Engineer: How does a binder hold a helical surface where hydrophobic side chains lie among charged ones, when burying a charge without a partner is costly? The target is a mobilization protein from Rhodospirillales, possibly a single domain of it, and the design is a 79-residue minibinder.

Target sequence: MAKRTDDEILADLTAKQREIETRINAVKARSKERARKEETRRKVLVGAVILAEAERSEAAKQRLQALLDKHLVRPIDREVFGLPPRPDQPGQAAVSGDSTTRLEGGDRP

Starting binder: PSIPEKIYKKVKESGKWDIESVAFHILEQLEEEGLLEFIEEYVFGVSGSLFALAAGNREEFEKYLEIYLEAFKEMKAAQ

Co-folded model of the target and the binder:
Amino acid sequence: MAKRTDDEILADLTAKQREIETRINAVKARSKERARKEETRRKVLVGAVILAEAERSEAAKQRLQALLDKHLVRPIDREVFGLPPRPDQPGQAAVSGDSTTRLEGGDRP
Amino acid sequence: PSIPEKIYKKVKESGKWDIESVAFHILEQLEEEGLLEFIEEYVFGVSGSLFALAAGNREEFEKYLEIYLEAFKEMKAAQ
């Protein structure tokens, strides 16, 4: 009977260890991805509910408009919500004719 | 068909227009397209698109979602 050397036994054990580590990482990745999906779903739902509340209450609409105007920086996001580009952005025209910020009807200033 | 068109058809076939059901179809389709991971930076815009679709405003839904889809594809290509 051929007998295995210590080197052959160690190589086999190392390969098994690597295989187990690969399976563990795959499970962790699936679990992490599921958690990200669930968190993203919660955030999107909260946003839509807040938008619905803003349609039913002028006070809620004004508070939401103020928060969006204060916190949304990227032009892509501001355009979608009908906000003028931020005057602090380099390479953008300053649009500060007045302080009017309107999200009613989705119009831009 | 475009991604917004696929989503619209799925919602229409389901007959469920509540915010939760519409969100499911949007997020499921974006996951199928490999774009789900990019939503985190654009939650506000995806929420706006979701609200537009749930309110029956297909035109706004498609318009705003396409803007974010272009951003997602650019972010994906940069990886």

Analyst: Every structure and binding effect here comes from computation, not measurement. Each mutant is compared with the parent sequence, meaning the best design so far. Residues belong to the binder unless I assign them to the target.

Engineer: Does Phe24Trp+Leu50Ile weaken the interaction?

Analyst: No, the predicted interaction is essentially unaffected, and the parent sequence stays. Phe24 in helix 2 grazes target Arg41, while Leu50 in helix 4 rests on target Val44 and Ala48. The mutant cannot be placed reliably, so its contacts are unknown.

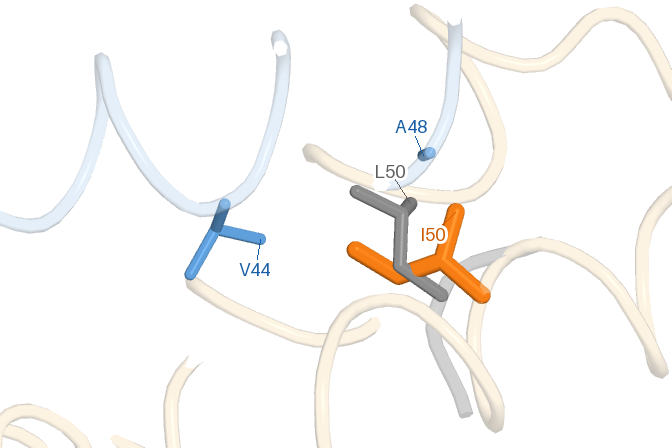
Leu50Ile beside target Val44 and Ala48, with the old side chain gray, the new one orange and target residues blue. Dashes in these pictures mark polar contacts in a single prediction; the text goes by what most predictions agree on, which may be fewer bonds.

Engineer: Does Gly45Leu make the binder stick better?

Analyst: No, it makes predicted binding worse. Gly45 in helix 4 lies just within reach of target Phe81. There may be no room for leucine, though the mutant's pose is too uncertain to tell.

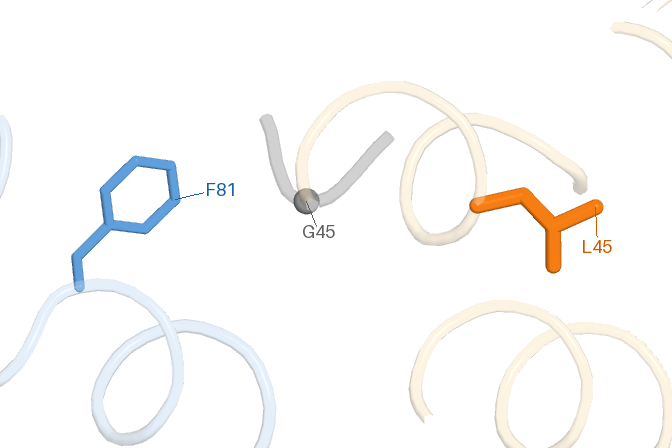
Gly45Leu laid onto the parent's pose, with target Phe81.

Engineer: Does Tyr68Trp render the binder less effective?

Analyst: Yes, less effective in the prediction. Tyr68 in helix 5 lies against target Ile76, Asp77 and Val80, hydrogen-bonding to that aspartate. Tryptophan is bulkier and lacks the hydroxyl; either could matter, but no dependable pose emerges.

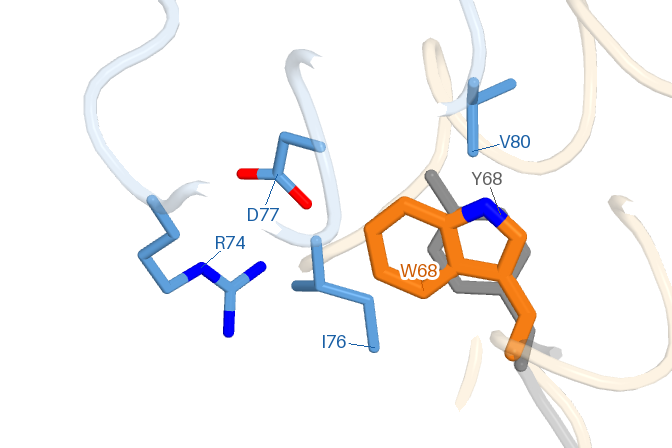
Tyr68Trp with target Arg74, Ile76, Asp77 and Val80.

Engineer: Sort Phe24Asp+Phe44Leu+Phe51Ala: stronger binder, weaker binder, or no change.

Analyst: A far stronger predicted binder, which becomes the parent sequence. Asp24 turns a glancing contact with target Arg41 into a salt bridge. In helix 4, Leu44 keeps the packing against target Leu72 and Phe81. Ala51 only brushes target Ala48 and Leu51, where phenylalanine covered target Leu51, Ala52 and Glu55. The new charge pair plausibly helps, but no substitution is tested alone.

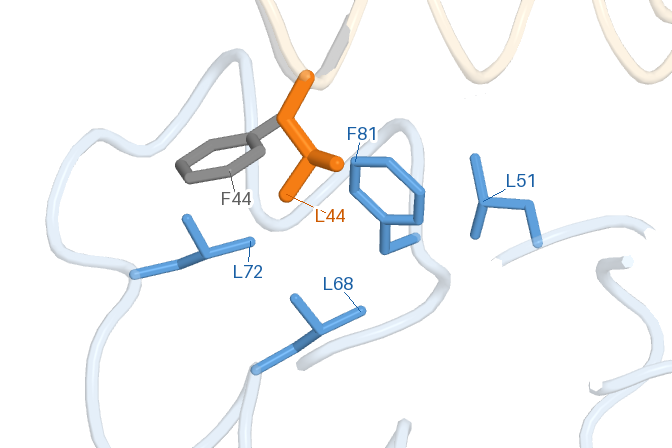
Phe44Leu with target Leu51, Leu68, Leu72 and Phe81.

Engineer: Does Leu50Val+Ala51Glu weaken the interaction?

Analyst: No, the modelled interaction tightens, and both substitutions carry forward. Val50 keeps target Ala48 but releases target Val44, which Ser47 now packs against. Glu51 reaches farther than alanine, lying on target Leu51 and Ala52. That added packing may help, although either substitution could be responsible.

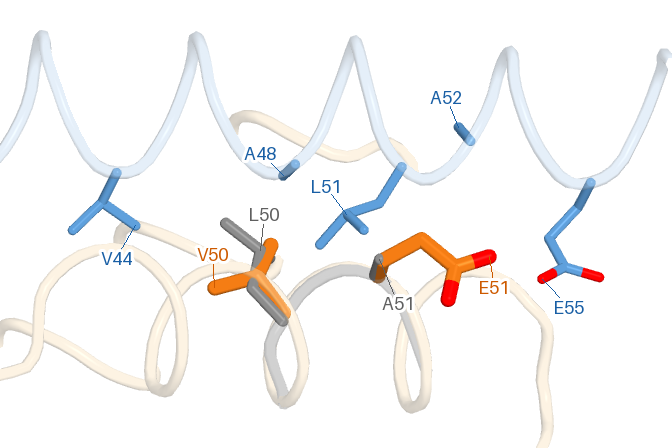
Leu50Val+Ala51Glu with target Val44, Ala48, Leu51, Ala52 and Glu55.

Engineer: In your view, does Glu31Leu improve binding?

Analyst: No, predicted binding is far worse. Glu31 in helix 2 forms a salt bridge with target Lys37; leucine still touches that lysine but cannot pair with its charge. The binder shifts, losing Glu41's salt bridge and Tyr42's packing with target Arg74, which suggests that Glu31 helps position the whole interface.

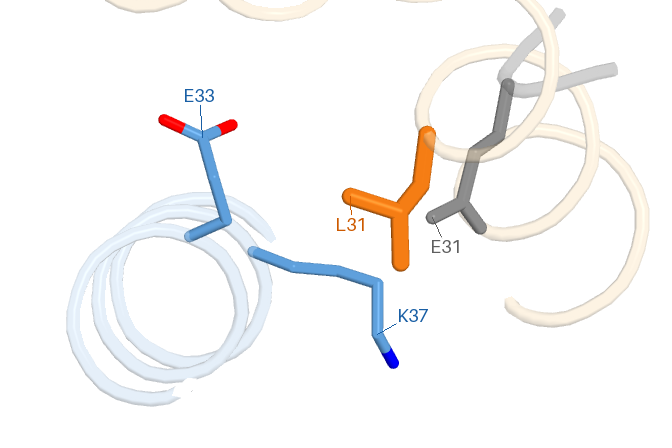
Glu31Leu with target Glu33 and Lys37.

Engineer: Does Glu41Gln render the binder less effective?

Analyst: No, it is predicted to be about equally effective, so Glu41 stays. This helix 3 position loses its salt bridge to target Arg74 but keeps a backbone hydrogen bond to it. That charge pair appears dispensable.

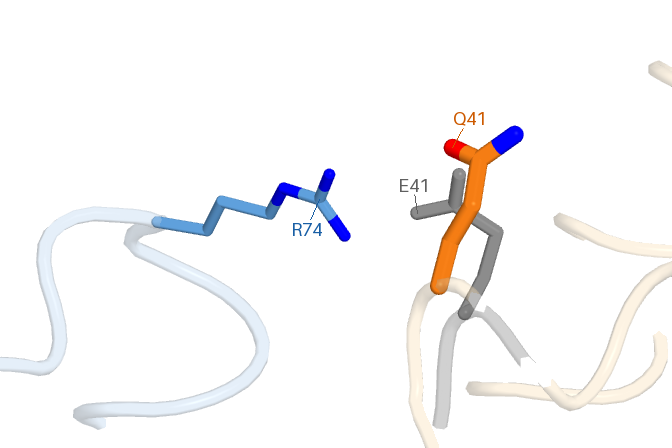
Glu41Gln with target Arg74.

Engineer: Is Glu31Lys stronger, weaker, or no change?

Analyst: Much weaker, by prediction. Lysine replaces the acidic partner of target Lys37 with a like charge, and no trustworthy pose results. Repulsion may contribute, but since neutral leucine also does badly, the lost salt bridge is the likely common cause.

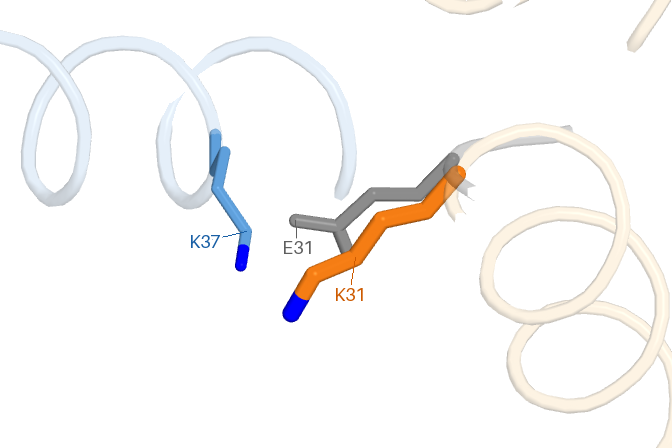
Glu31Lys laid onto the parent's pose, with target Lys37.

Engineer: Does Glu40His+Tyr42Ile weaken the interaction?

Analyst: Yes, it weakens the computed interaction. In helix 3, His40 trades a salt bridge with target Arg36 for hydrogen bonds to target Glu33 and Thr40 and packing against target Arg36 and Lys37. In the following loop, Tyr42 covers target Arg74, Ile76 and Asp77, whereas isoleucine merely skims the arginine. Either the lost charge or the lost ring could explain it.

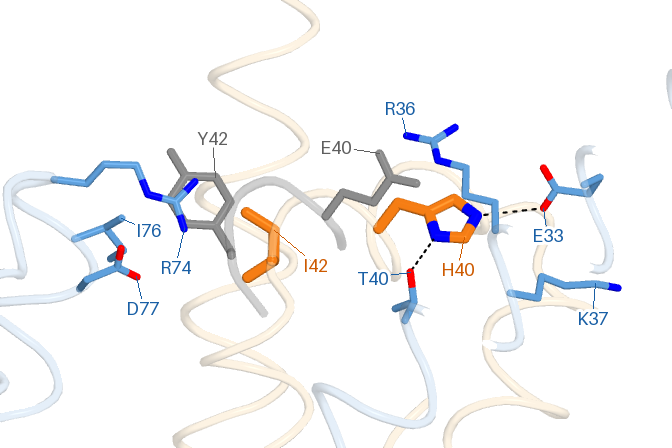
Glu40His+Tyr42Ile with target Glu33, Arg36, Lys37, Thr40, Arg74, Ile76 and Asp77.

Engineer: Does Gly48Ile make the binder stick better?

Analyst: Yes, it improves predicted binding and joins the parent sequence. Gly48 in helix 4 hardly reaches target Leu51, while isoleucine nestles against target Leu51, Val80 and Phe81. Covering that hydrophobic patch probably outweighs Ser47's lost packing against target Val44.

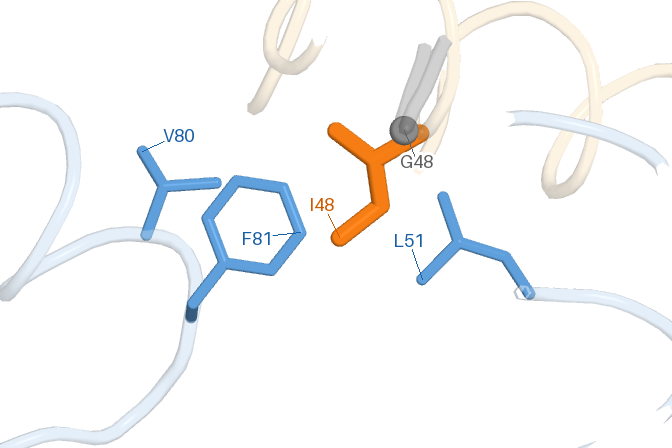
Gly48Ile with target Leu51, Val80 and Phe81.

Engineer: Does Glu37Lys render the binder less effective?

Analyst: No, it should be about equally effective, by prediction, and is not kept. Neither side chain at this helix 3 position holds a steady target contact, which may explain why reversing the charge matters so little.

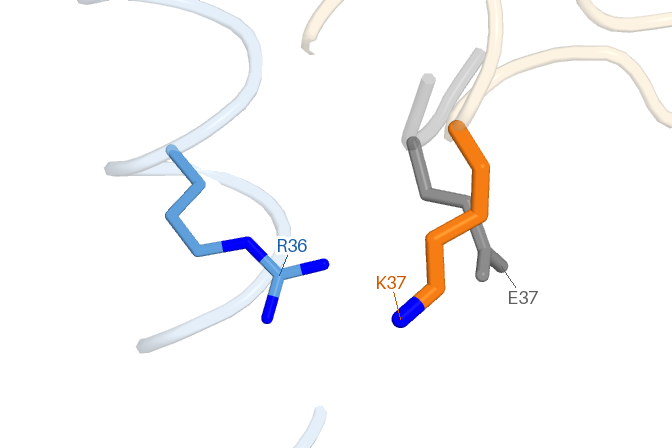
Glu37Lys with target Arg36.

Engineer: Sort Glu51Lys: stronger, weaker, or no change.

Analyst: No real predicted change, so Glu51 remains. Both side chains lie along target Leu51 and Ala52, and lysine adds a salt bridge to target Glu55. Packing by the carbon chain seems to count more here than the charge at its tip.

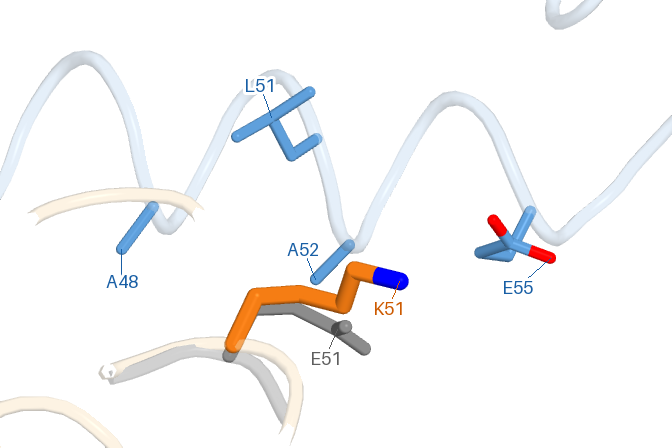
Glu51Lys with target Ala48, Leu51, Ala52 and Glu55.

Engineer: Does Ile19Val+Ala23Met+Leu27Glu weaken the interaction?

Analyst: No, the modelled interaction is essentially unaffected, and the parent sequence stands. Along helix 2, Val19 exchanges target Ala48 and Val49 for target Leu45. Met23 spreads over target Arg41, Val44 and Leu45, where alanine only grazes the leucine. Glu27 swaps packing against target Arg41 for a salt bridge. Gains and losses may cancel.

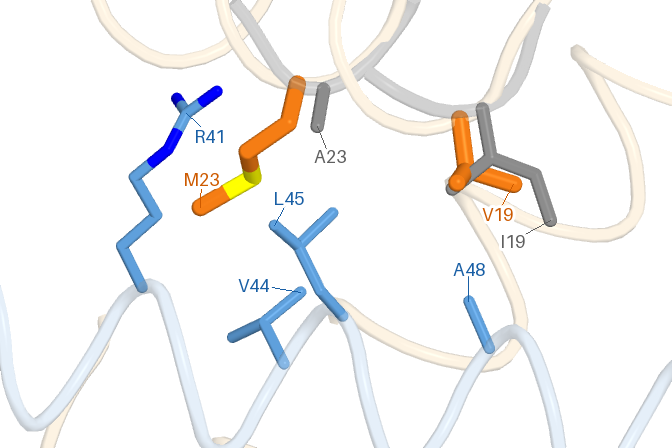
Ile19Val+Ala23Met, the old binder laid onto the new pose, with target Arg41, Val44, Leu45 and Ala48.

Engineer: Would Glu40Gln+Ser47Tyr+Ile67Phe make the binder stick better?

Analyst: No, predicted binding is much worse. Gln40 loses the salt bridge to target Arg36. Ser47 in helix 4 sits against target Gly47 and hydrogen-bonds to the backbone of target Val44; tyrosine loses that bond while packing against target Lys43, Val44 and Gly47. Phe67 in helix 5 retains target Ile76 and Val80. Bulk where the helices come so close is one suspect and the lost charge another, but neither is isolated.

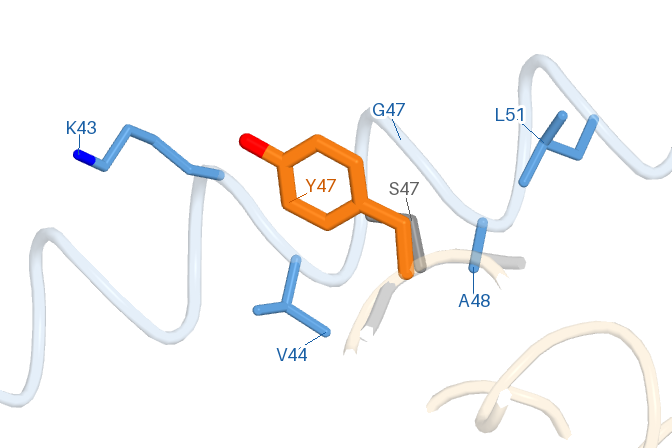
Ser47Tyr with target Lys43, Val44, Gly47, Ala48 and Leu51.

Engineer: Does Leu27Phe render the binder less effective?

Analyst: No, the prediction is about equal, so Leu27 stays. Phenylalanine keeps the contact with target Arg41 and adds target Val44, apparently fitting without bringing any benefit.

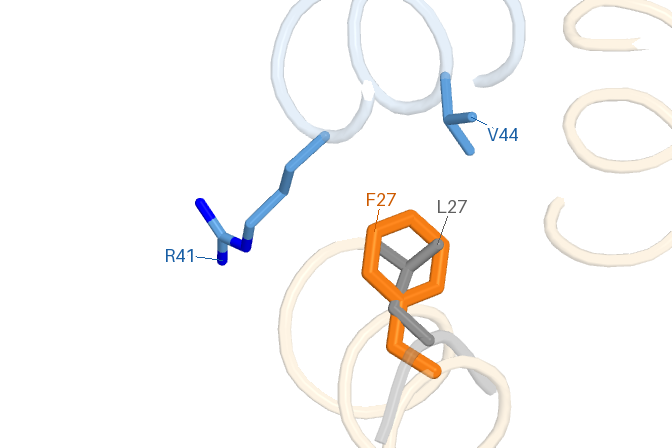
Leu27Phe with target Arg41 and Val44.

Engineer: Which bin takes Glu37Gln: stronger, weaker, or no change?

Analyst: No appreciable change in computed binding, and Glu37 remains. Like glutamate and lysine, glutamine finds no lasting partner on the target, consistent with a tolerant position.

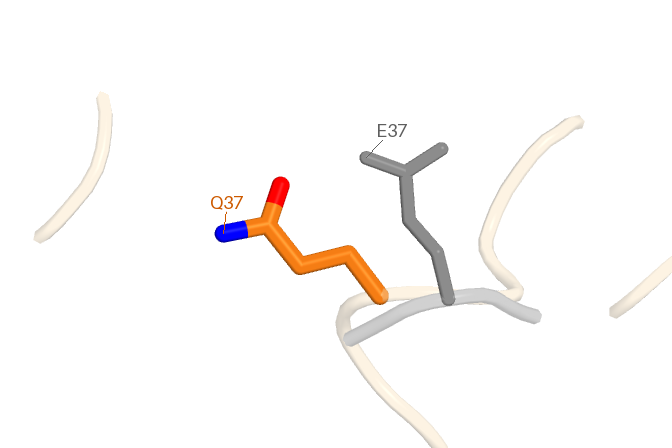
Glu37Gln, the old binder laid onto the new pose, with no target residue close enough to draw.

Engineer: Does Glu37Lys+Ile67Leu+Phe72Met weaken the interaction?

Analyst: No, the predicted interaction is about the same, and none is kept. Lys37 just brushes target Arg36, Leu67 keeps target Ile76 but loses target Val80, and position 72 in helix 5 has no steady target contact before or after. Glu41's salt bridge also goes, again without evident cost.

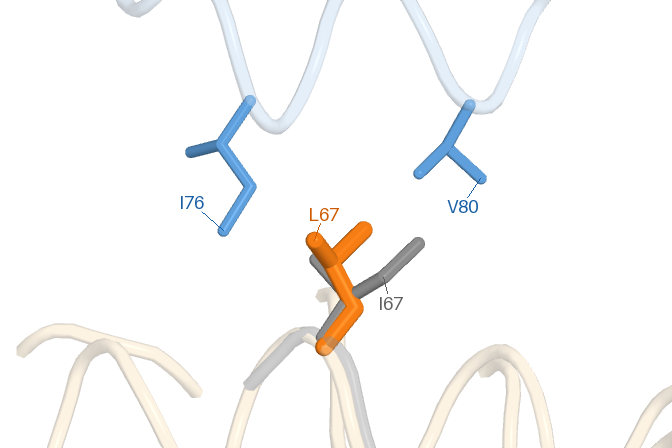
Ile67Leu with target Ile76 and Val80.

Engineer: Which design is best overall?

Analyst: The one carrying Phe24Asp+Phe44Leu+Gly48Ile+Leu50Val+Phe51Glu. It is predicted to bind far better than the start, with a confidently modelled interface.

Its sequence: PSIPEKIYKKVKESGKWDIESVADHILEQLEEEGLLEFIEEYVLGVSISVEALAAGNREEFEKYLEIYLEAFKEMKAAQ

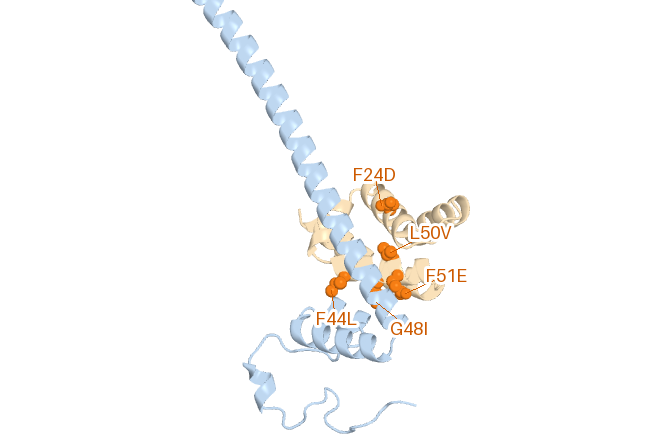
The whole final complex, target pale blue and binder pale orange, with side chains that differ from the start as orange spheres.

Engineer: What does this target want from a binder?

Analyst: The predictions favor acidic side chains facing the target's basic stretch. The clearest case is Glu31 opposite target Lys37. Asp24 opposite target Arg41 and Glu40 opposite target Arg36 fit the pattern, though their evidence comes from combined substitutions.

They also favor hydrophobic packing from helix 4, especially Ile48 against target Leu51, Val80 and Phe81, accompanied by Leu44 and Val50. Small Ser47 appears suited to the close approach at target Gly47, while Tyr42 and Tyr68 cover the region around target Ile76 and Asp77. Charge seems to matter little at positions 37, 41 and 51, so a salt bridge alone does not promise a gain.

The predictions argue against leucine or lysine at 31, leucine at 45 and tryptophan at 68. Less certainly, they argue against a large ring at 47, or giving up the acid at 40 or the tyrosine at 42.